# Side-chain chemistry at a nanobody–KH domain interface

A helical surface that mixes nonpolar and charged side chains sets a binder two tasks: covering the greasy patches closely, and replacing the hydrogen bonds that buried polar groups once made with water. The site considered here was such a surface, on the KH domain of the ankyrin repeat and KH domain-containing protein CBG24701 from Caenorhabditis briggsae. All structures were generated by modelling, and all effects on binding were predicted from them rather than measured.

Target sequence: VKAYEFTVPGKIVSRVIGKSGSNINAVREATLAQIEIDKLCGSKEDDRHITVRGSADVVSMAVNII

Starting nanobody: EVQLVESGGGLVQAGGSLRLSCAASGSTSSTILMGWYRQAPGKQRVVVASINTGGLSIYSNSVKGRFTISRDNAKNTVYLQMNSLKPEDTAVYYCWLLTRDFDFYWGQGTQVTVSS

Here is the predicted structure of the unmutated complex.
């Protein structure tokens, strides 16, 4: 199992998550990846941390989509 | 708008093979990922396999080593080669497509039945 962490600008996070989590749930289902996004870090404009876990191929595929 | 056309399902004996095809048409230039889900009666849908435009593929553990997903980028078509089929592979198999804008498209599904 590999874990890959990266940051995404706050303005991008809403696109990644989508309405009611629709986009991020689609990525989770399509790639089998475990995807965690940090709780709010104090300001919603701040970068958010995303952690993607899975096999190397799973992680690569999910990160490429994001 | 994207349309997905599935073919290749059917009835097969355990140990046999089938090849599913899914042709995508319409506004396909933004496609980033295609794949297959399946749903057996009374069970949740599960991912079977996914493939990106670069040819990277992933498989669920239950089909690894038996199923192979492939794609023809020129035709926007994906294939699922299913070998060593087992009765537990019996399900409706759905082709799906994800675009860069996070739009999901789904086919009507094709029935695969594996008899013992």

Residues were numbered sequentially along each chain, not by an antibody convention. Every substitution was in the binder, and each mutant was built on, and compared with, the best design so far. The starting nanobody could not be placed reliably on the target, so its residues had no assignable contacts.

## The CDR3 and CDR2 loops

The first mutant, W96L+D101E+F102D, altered CDR3. Once it was adopted, the binder was predicted to hold the target more loosely. Its position remained uncertain, so no contact explained the loss, although it had given up two aromatic rings that could bury nonpolar surface.

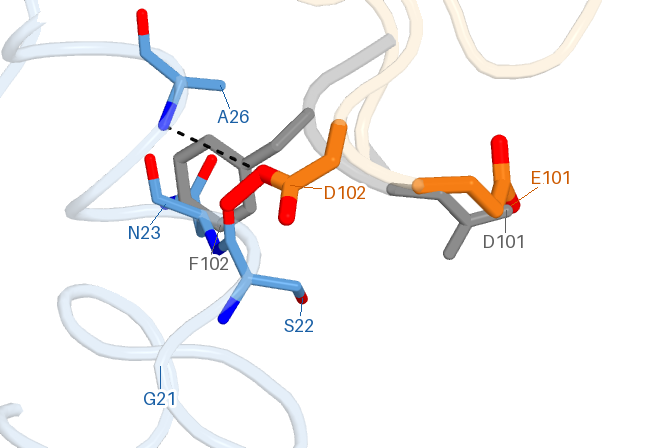
F102D and D101E near target G21, S22, N23 and A26, with the old binder laid onto the new pose (old side chains gray, new ones orange, target residues blue). Here and below, any dashes link polar atoms that lie close in one sampled model; the text goes by what most predictions agree on, which may be fewer bonds.

I58N+W96F+F102W put an amide in CDR2 and exchanged two aromatic residues in CDR3. This mutant was predicted to bind less strongly. It too lacked a dependable placement, and the three effects could not be separated.

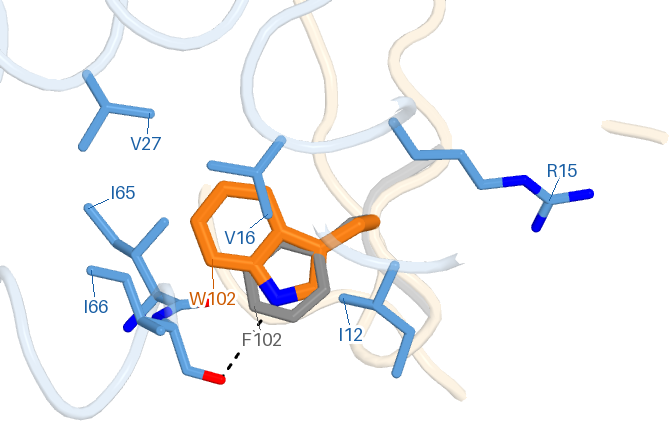
F102W near target R15, V16, V27 and I65, with the old binder superposed on the new pose.

S57K+I58Y+F104M enlarged two CDR2 residues and replaced a CDR3 ring with a flexible chain. It was expected to render the binder less potent than the starting design. No clear binding geometry emerged to show why.

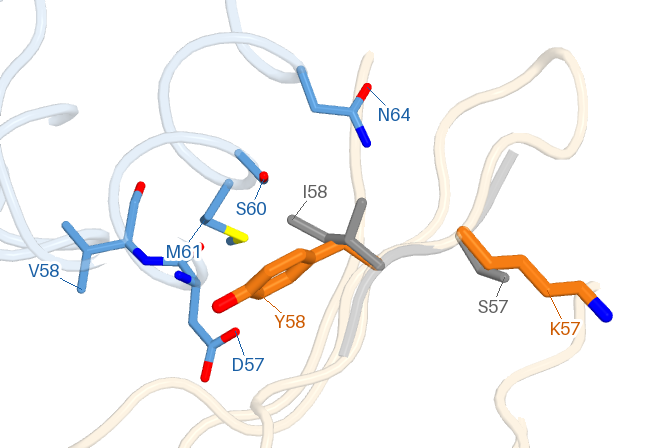
I58Y and S57K near target D57, V58, M61 and N64, with the old binder superposed on the new pose.

I58V shortened the CDR2 isoleucine by one carbon. What it did to predicted binding was essentially nothing. The complex did become defined, however, with the new valine resting against target D57, V58 and M61. The starting sequence remained the best design so far.

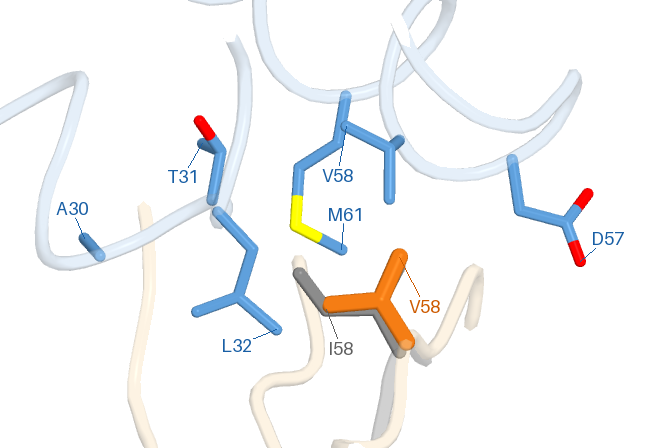
Binder I58V with target L32, D57, V58 and M61.

L98A+F102T+F104I made three hydrophobic CDR3 side chains smaller. For this mutant, computed binding deteriorated. Less nonpolar surface was available for burial, but without a trustworthy model that explanation was conjecture.

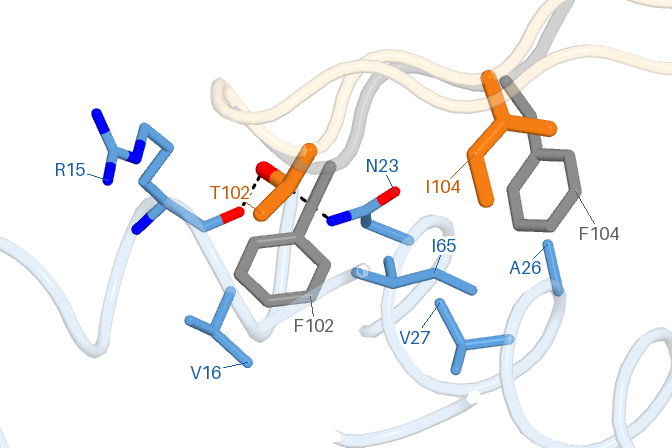
F102T and F104I near target V16, N23, A26 and V27, with the old binder overlaid on the new pose.

I58M exchanged the branched CDR2 residue for a longer, unbranched one. With it adopted, the binder was expected to bind more loosely, and its orientation was unresolved. Set beside valine, methionine suggested that hydrophobicity was not enough here and that a compact shape mattered.

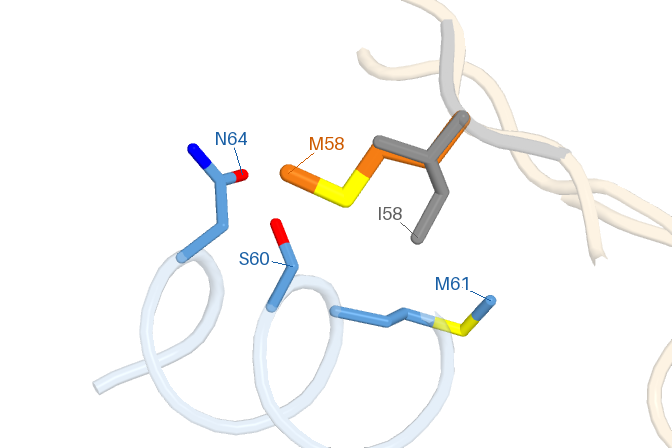
I58M near target S60, M61 and N64, with the old binder overlaid on the new pose.

I32L+I58V+D101S combined the valine with changes in CDR1 and CDR3. This mutant was predicted to bind about as strongly as the start and was not kept. Binder L32 touched target I65, the valine lay as before, and S101 found no lasting partner. The added substitutions seemed to bring no net benefit.

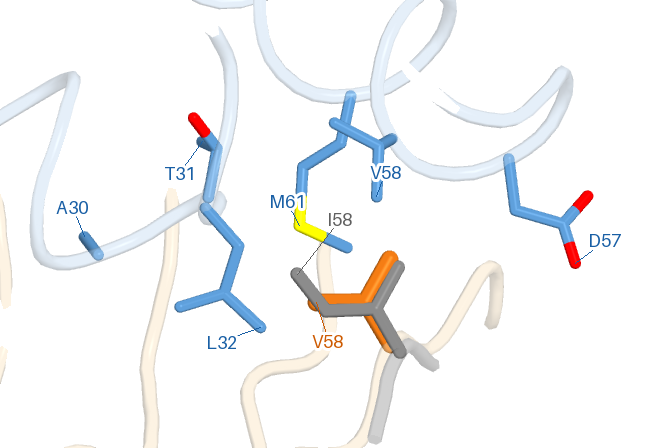
I58V, within the triple mutant, beside target D57, V58 and M61.

N52D+I58V+F102Y paired the valine with an acid in CDR2 and a phenol in CDR3. It was predicted to render the binder more potent, and it became the best design so far. Y102 lay against target R15, V16, N23 and V27 and hydrogen-bonded to the backbone of I65, whereas D52 only grazed target M61 and N64. The valine kept its contacts. Because valine alone had been neutral, tyrosine was the most plausible contributor, but its effect was not isolated.

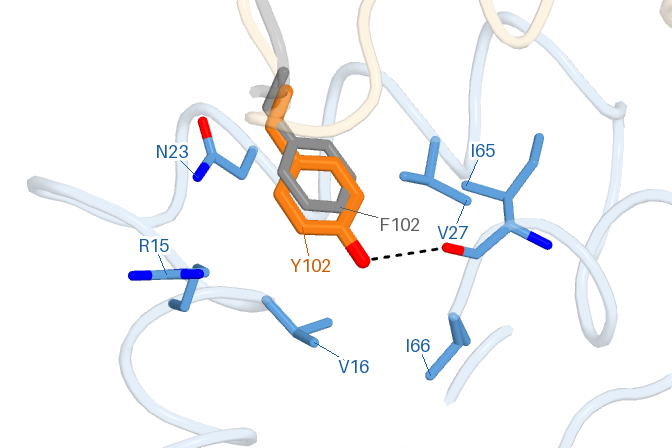
F102Y among target R15, V16, N23, V27 and I65.

## The surface around target A30 and M61

L33S replaced a CDR1 leucine that sat against target M61 and I65. Its computed effect was to reduce binding, and the binder lost its defined placement. A small polar serine presumably could not cover these two hydrophobic side chains as leucine had.

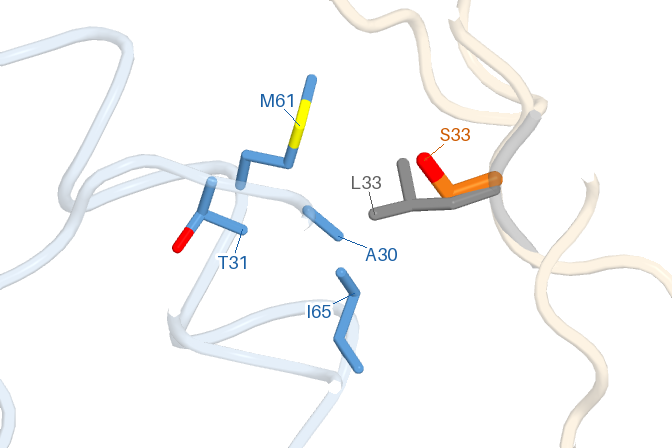
L33S with target A30, T31, M61 and I65.

S50T added a methyl group to a CDR2 serine that hydrogen-bonded to the backbone of target A30 and touched M61. For this mutant, predicted binding improved, and the substitution was carried forward. Threonine preserved both interactions and also pressed against A30. The methyl group apparently filled spare room without displacing the hydroxyl.

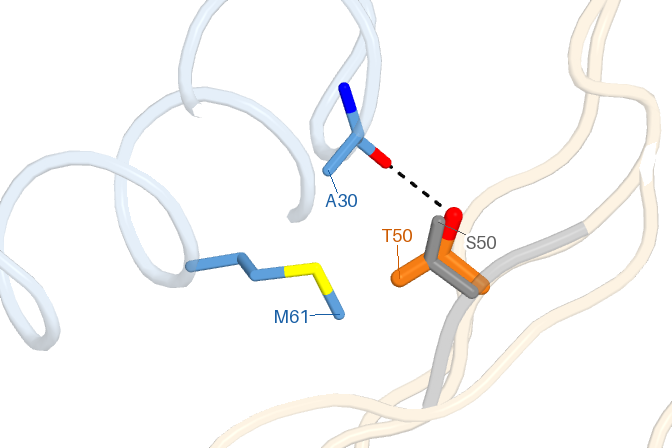
S50T beside target A30 and M61.

T50M+L56Q+S57W changed that threonine, a leucine lying on target D57, S60 and M61, and a serine that only brushed D57 and M61. Once these were adopted, the modelled binder held more loosely and could no longer be positioned reliably. Loss of the hydroxyl, a polar replacement for leucine or the bulk of tryptophan could each have been responsible.

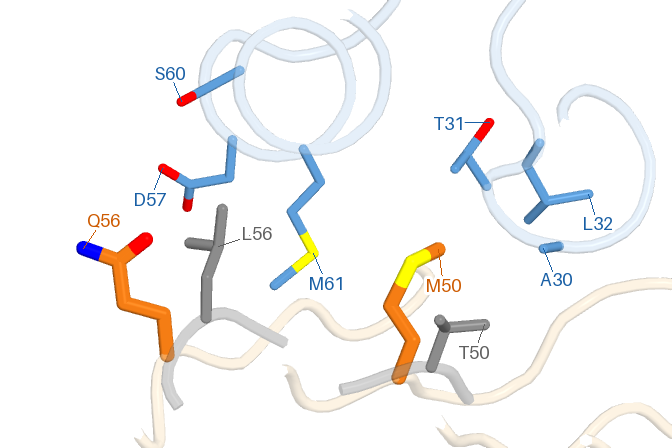
T50M and L56Q near target A30, D57, S60 and M61.

## CDR3 and its partners in CDR2

R100Y replaced a CDR3 arginine that made only glancing contact with target R15. The mutant was expected to bind less strongly. Y100 did settle against R15, but binder Y102 lost its hydrogen bond to the I65 backbone. The new contact may have shifted the loop at the expense of a more valuable one.

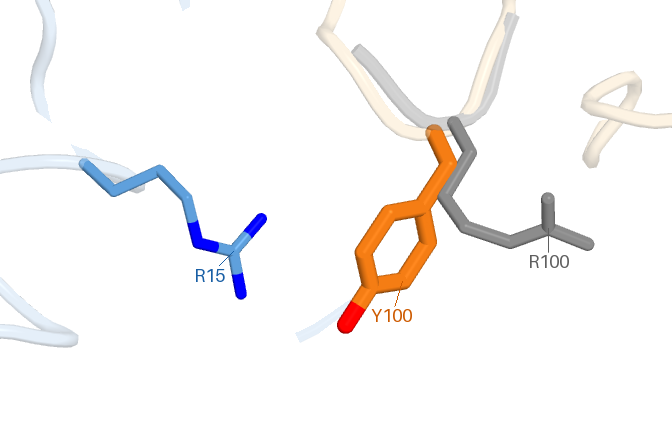
R100Y beside target R15.

T50N+S57D+L98F altered the threonine bonded to target A30, the serine near target D57 and M61, and a CDR3 leucine that skimmed target A26 and I65. It was predicted to render the binder far less potent, and no credible complex remained. Asparagine might have missed the backbone bond, the new aspartate might have been repelled by target D57, or phenylalanine might have crowded the interface.

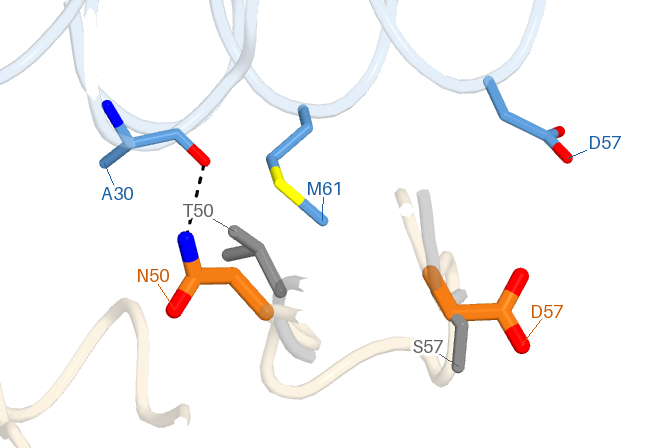
T50N and S57D near target A30, D57 and M61.

F104E put an acid in place of a CDR3 phenylalanine that had no persistent contact with the target. What it did to predicted binding was improve it greatly, and it was retained. E104 rested on target A26 and framework V47 gained contact with target A30, while the salt bridge between binder R45 and target E29 disappeared. Removing the ring may have let the binder seat differently, but these modest changes did not explain so large a gain.

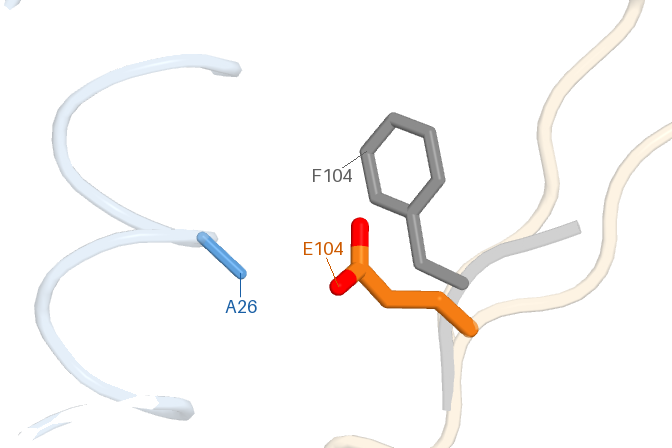
F104E beside target A26.

L56T+S57K+Y102K changed the leucine on target D57, S60 and M61, its neighbouring serine, and the tyrosine that covered target V16, N23 and V27 and bonded to I65. For this mutant, modelled binding deteriorated sharply, and its placement became uncertain. Two well-packed side chains had gone at once, and K102 may have brought positive charge close to target R15, but no single cause could be assigned.

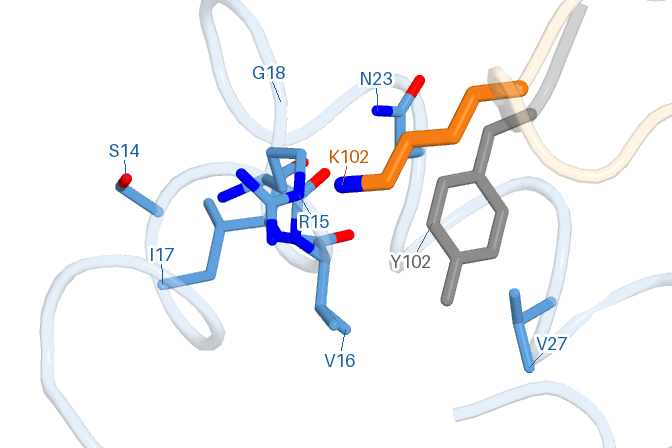
Y102K near target R15, V16, N23 and V27, with the mutant laid onto the earlier design's pose.

T50S+V58I+Y102F restored three starting residues, replacing the threonine on target A30 and M61, the valine on target D57, V58 and M61, and the tyrosine bonded to I65. With these adopted, the binder was predicted to bind more loosely. S50 kept its hydrogen bond but lost the packing on A30, F102 touched target V16, N23, V27 and I65 without a hydrogen bond, and E104 left A26. Binder I58 reached further, to target T31 and L32, yet this wider contact apparently did not offset the losses.

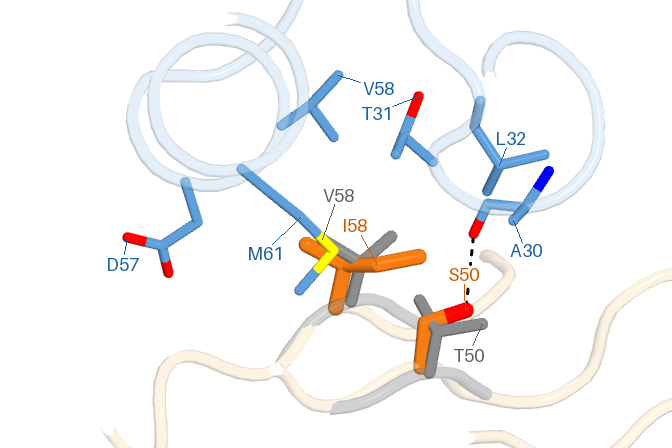
Binder V58I and T50S with target A30, T31, L32, D57, V58 and M61.

## What the target wants from a binder

The best design overall carried S50T+N52D+I58V+F102Y+F104E. It was predicted to bind far better than the start, although its modelled interface was only moderately certain.

Final nanobody: EVQLVESGGGLVQAGGSLRLSCAASGSTSSTILMGWYRQAPGKQRVVVATIDTGGLSVYSNSVKGRFTISRDNAKNTVYLQMNSLKPEDTAVYYCWLLTRDYDEYWGQGTQVTVSS

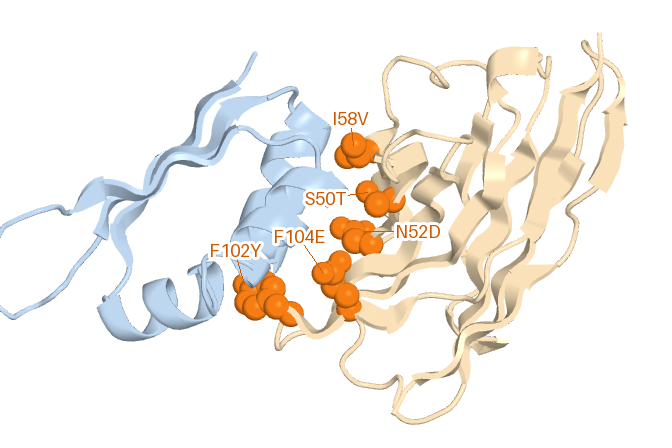
The final complex, with the target pale blue, the binder pale orange and the side chains that differ from the start as orange spheres.

The predictions favored aliphatic cover for target M61 and I65, supplied by binder I32, L33, L56 and a compact valine at 58. Binder V47 and W96 added nonpolar contact at target A30. Two hydroxyl-bearing residues combined packing with hydrogen bonds to the target backbone: threonine at 50, bonded to A30, and tyrosine at 102, bonded to I65 while covering V16, N23 and V27. At binder position 104, beside target A26, glutamate was strongly preferred to phenylalanine, for reasons that remained unclear.

The clearest substitutions to avoid were serine at 33, tyrosine at 100 and, in the starting background, methionine at 58. Longer side chains at 50, polar ones at 56, bulky or charged ones at 57 and alternatives to tyrosine at 102 were also disfavored, but only in combination with other changes. Overall, the models favored close nonpolar fit with both backbone hydrogen bonds intact over simply touching more of the target.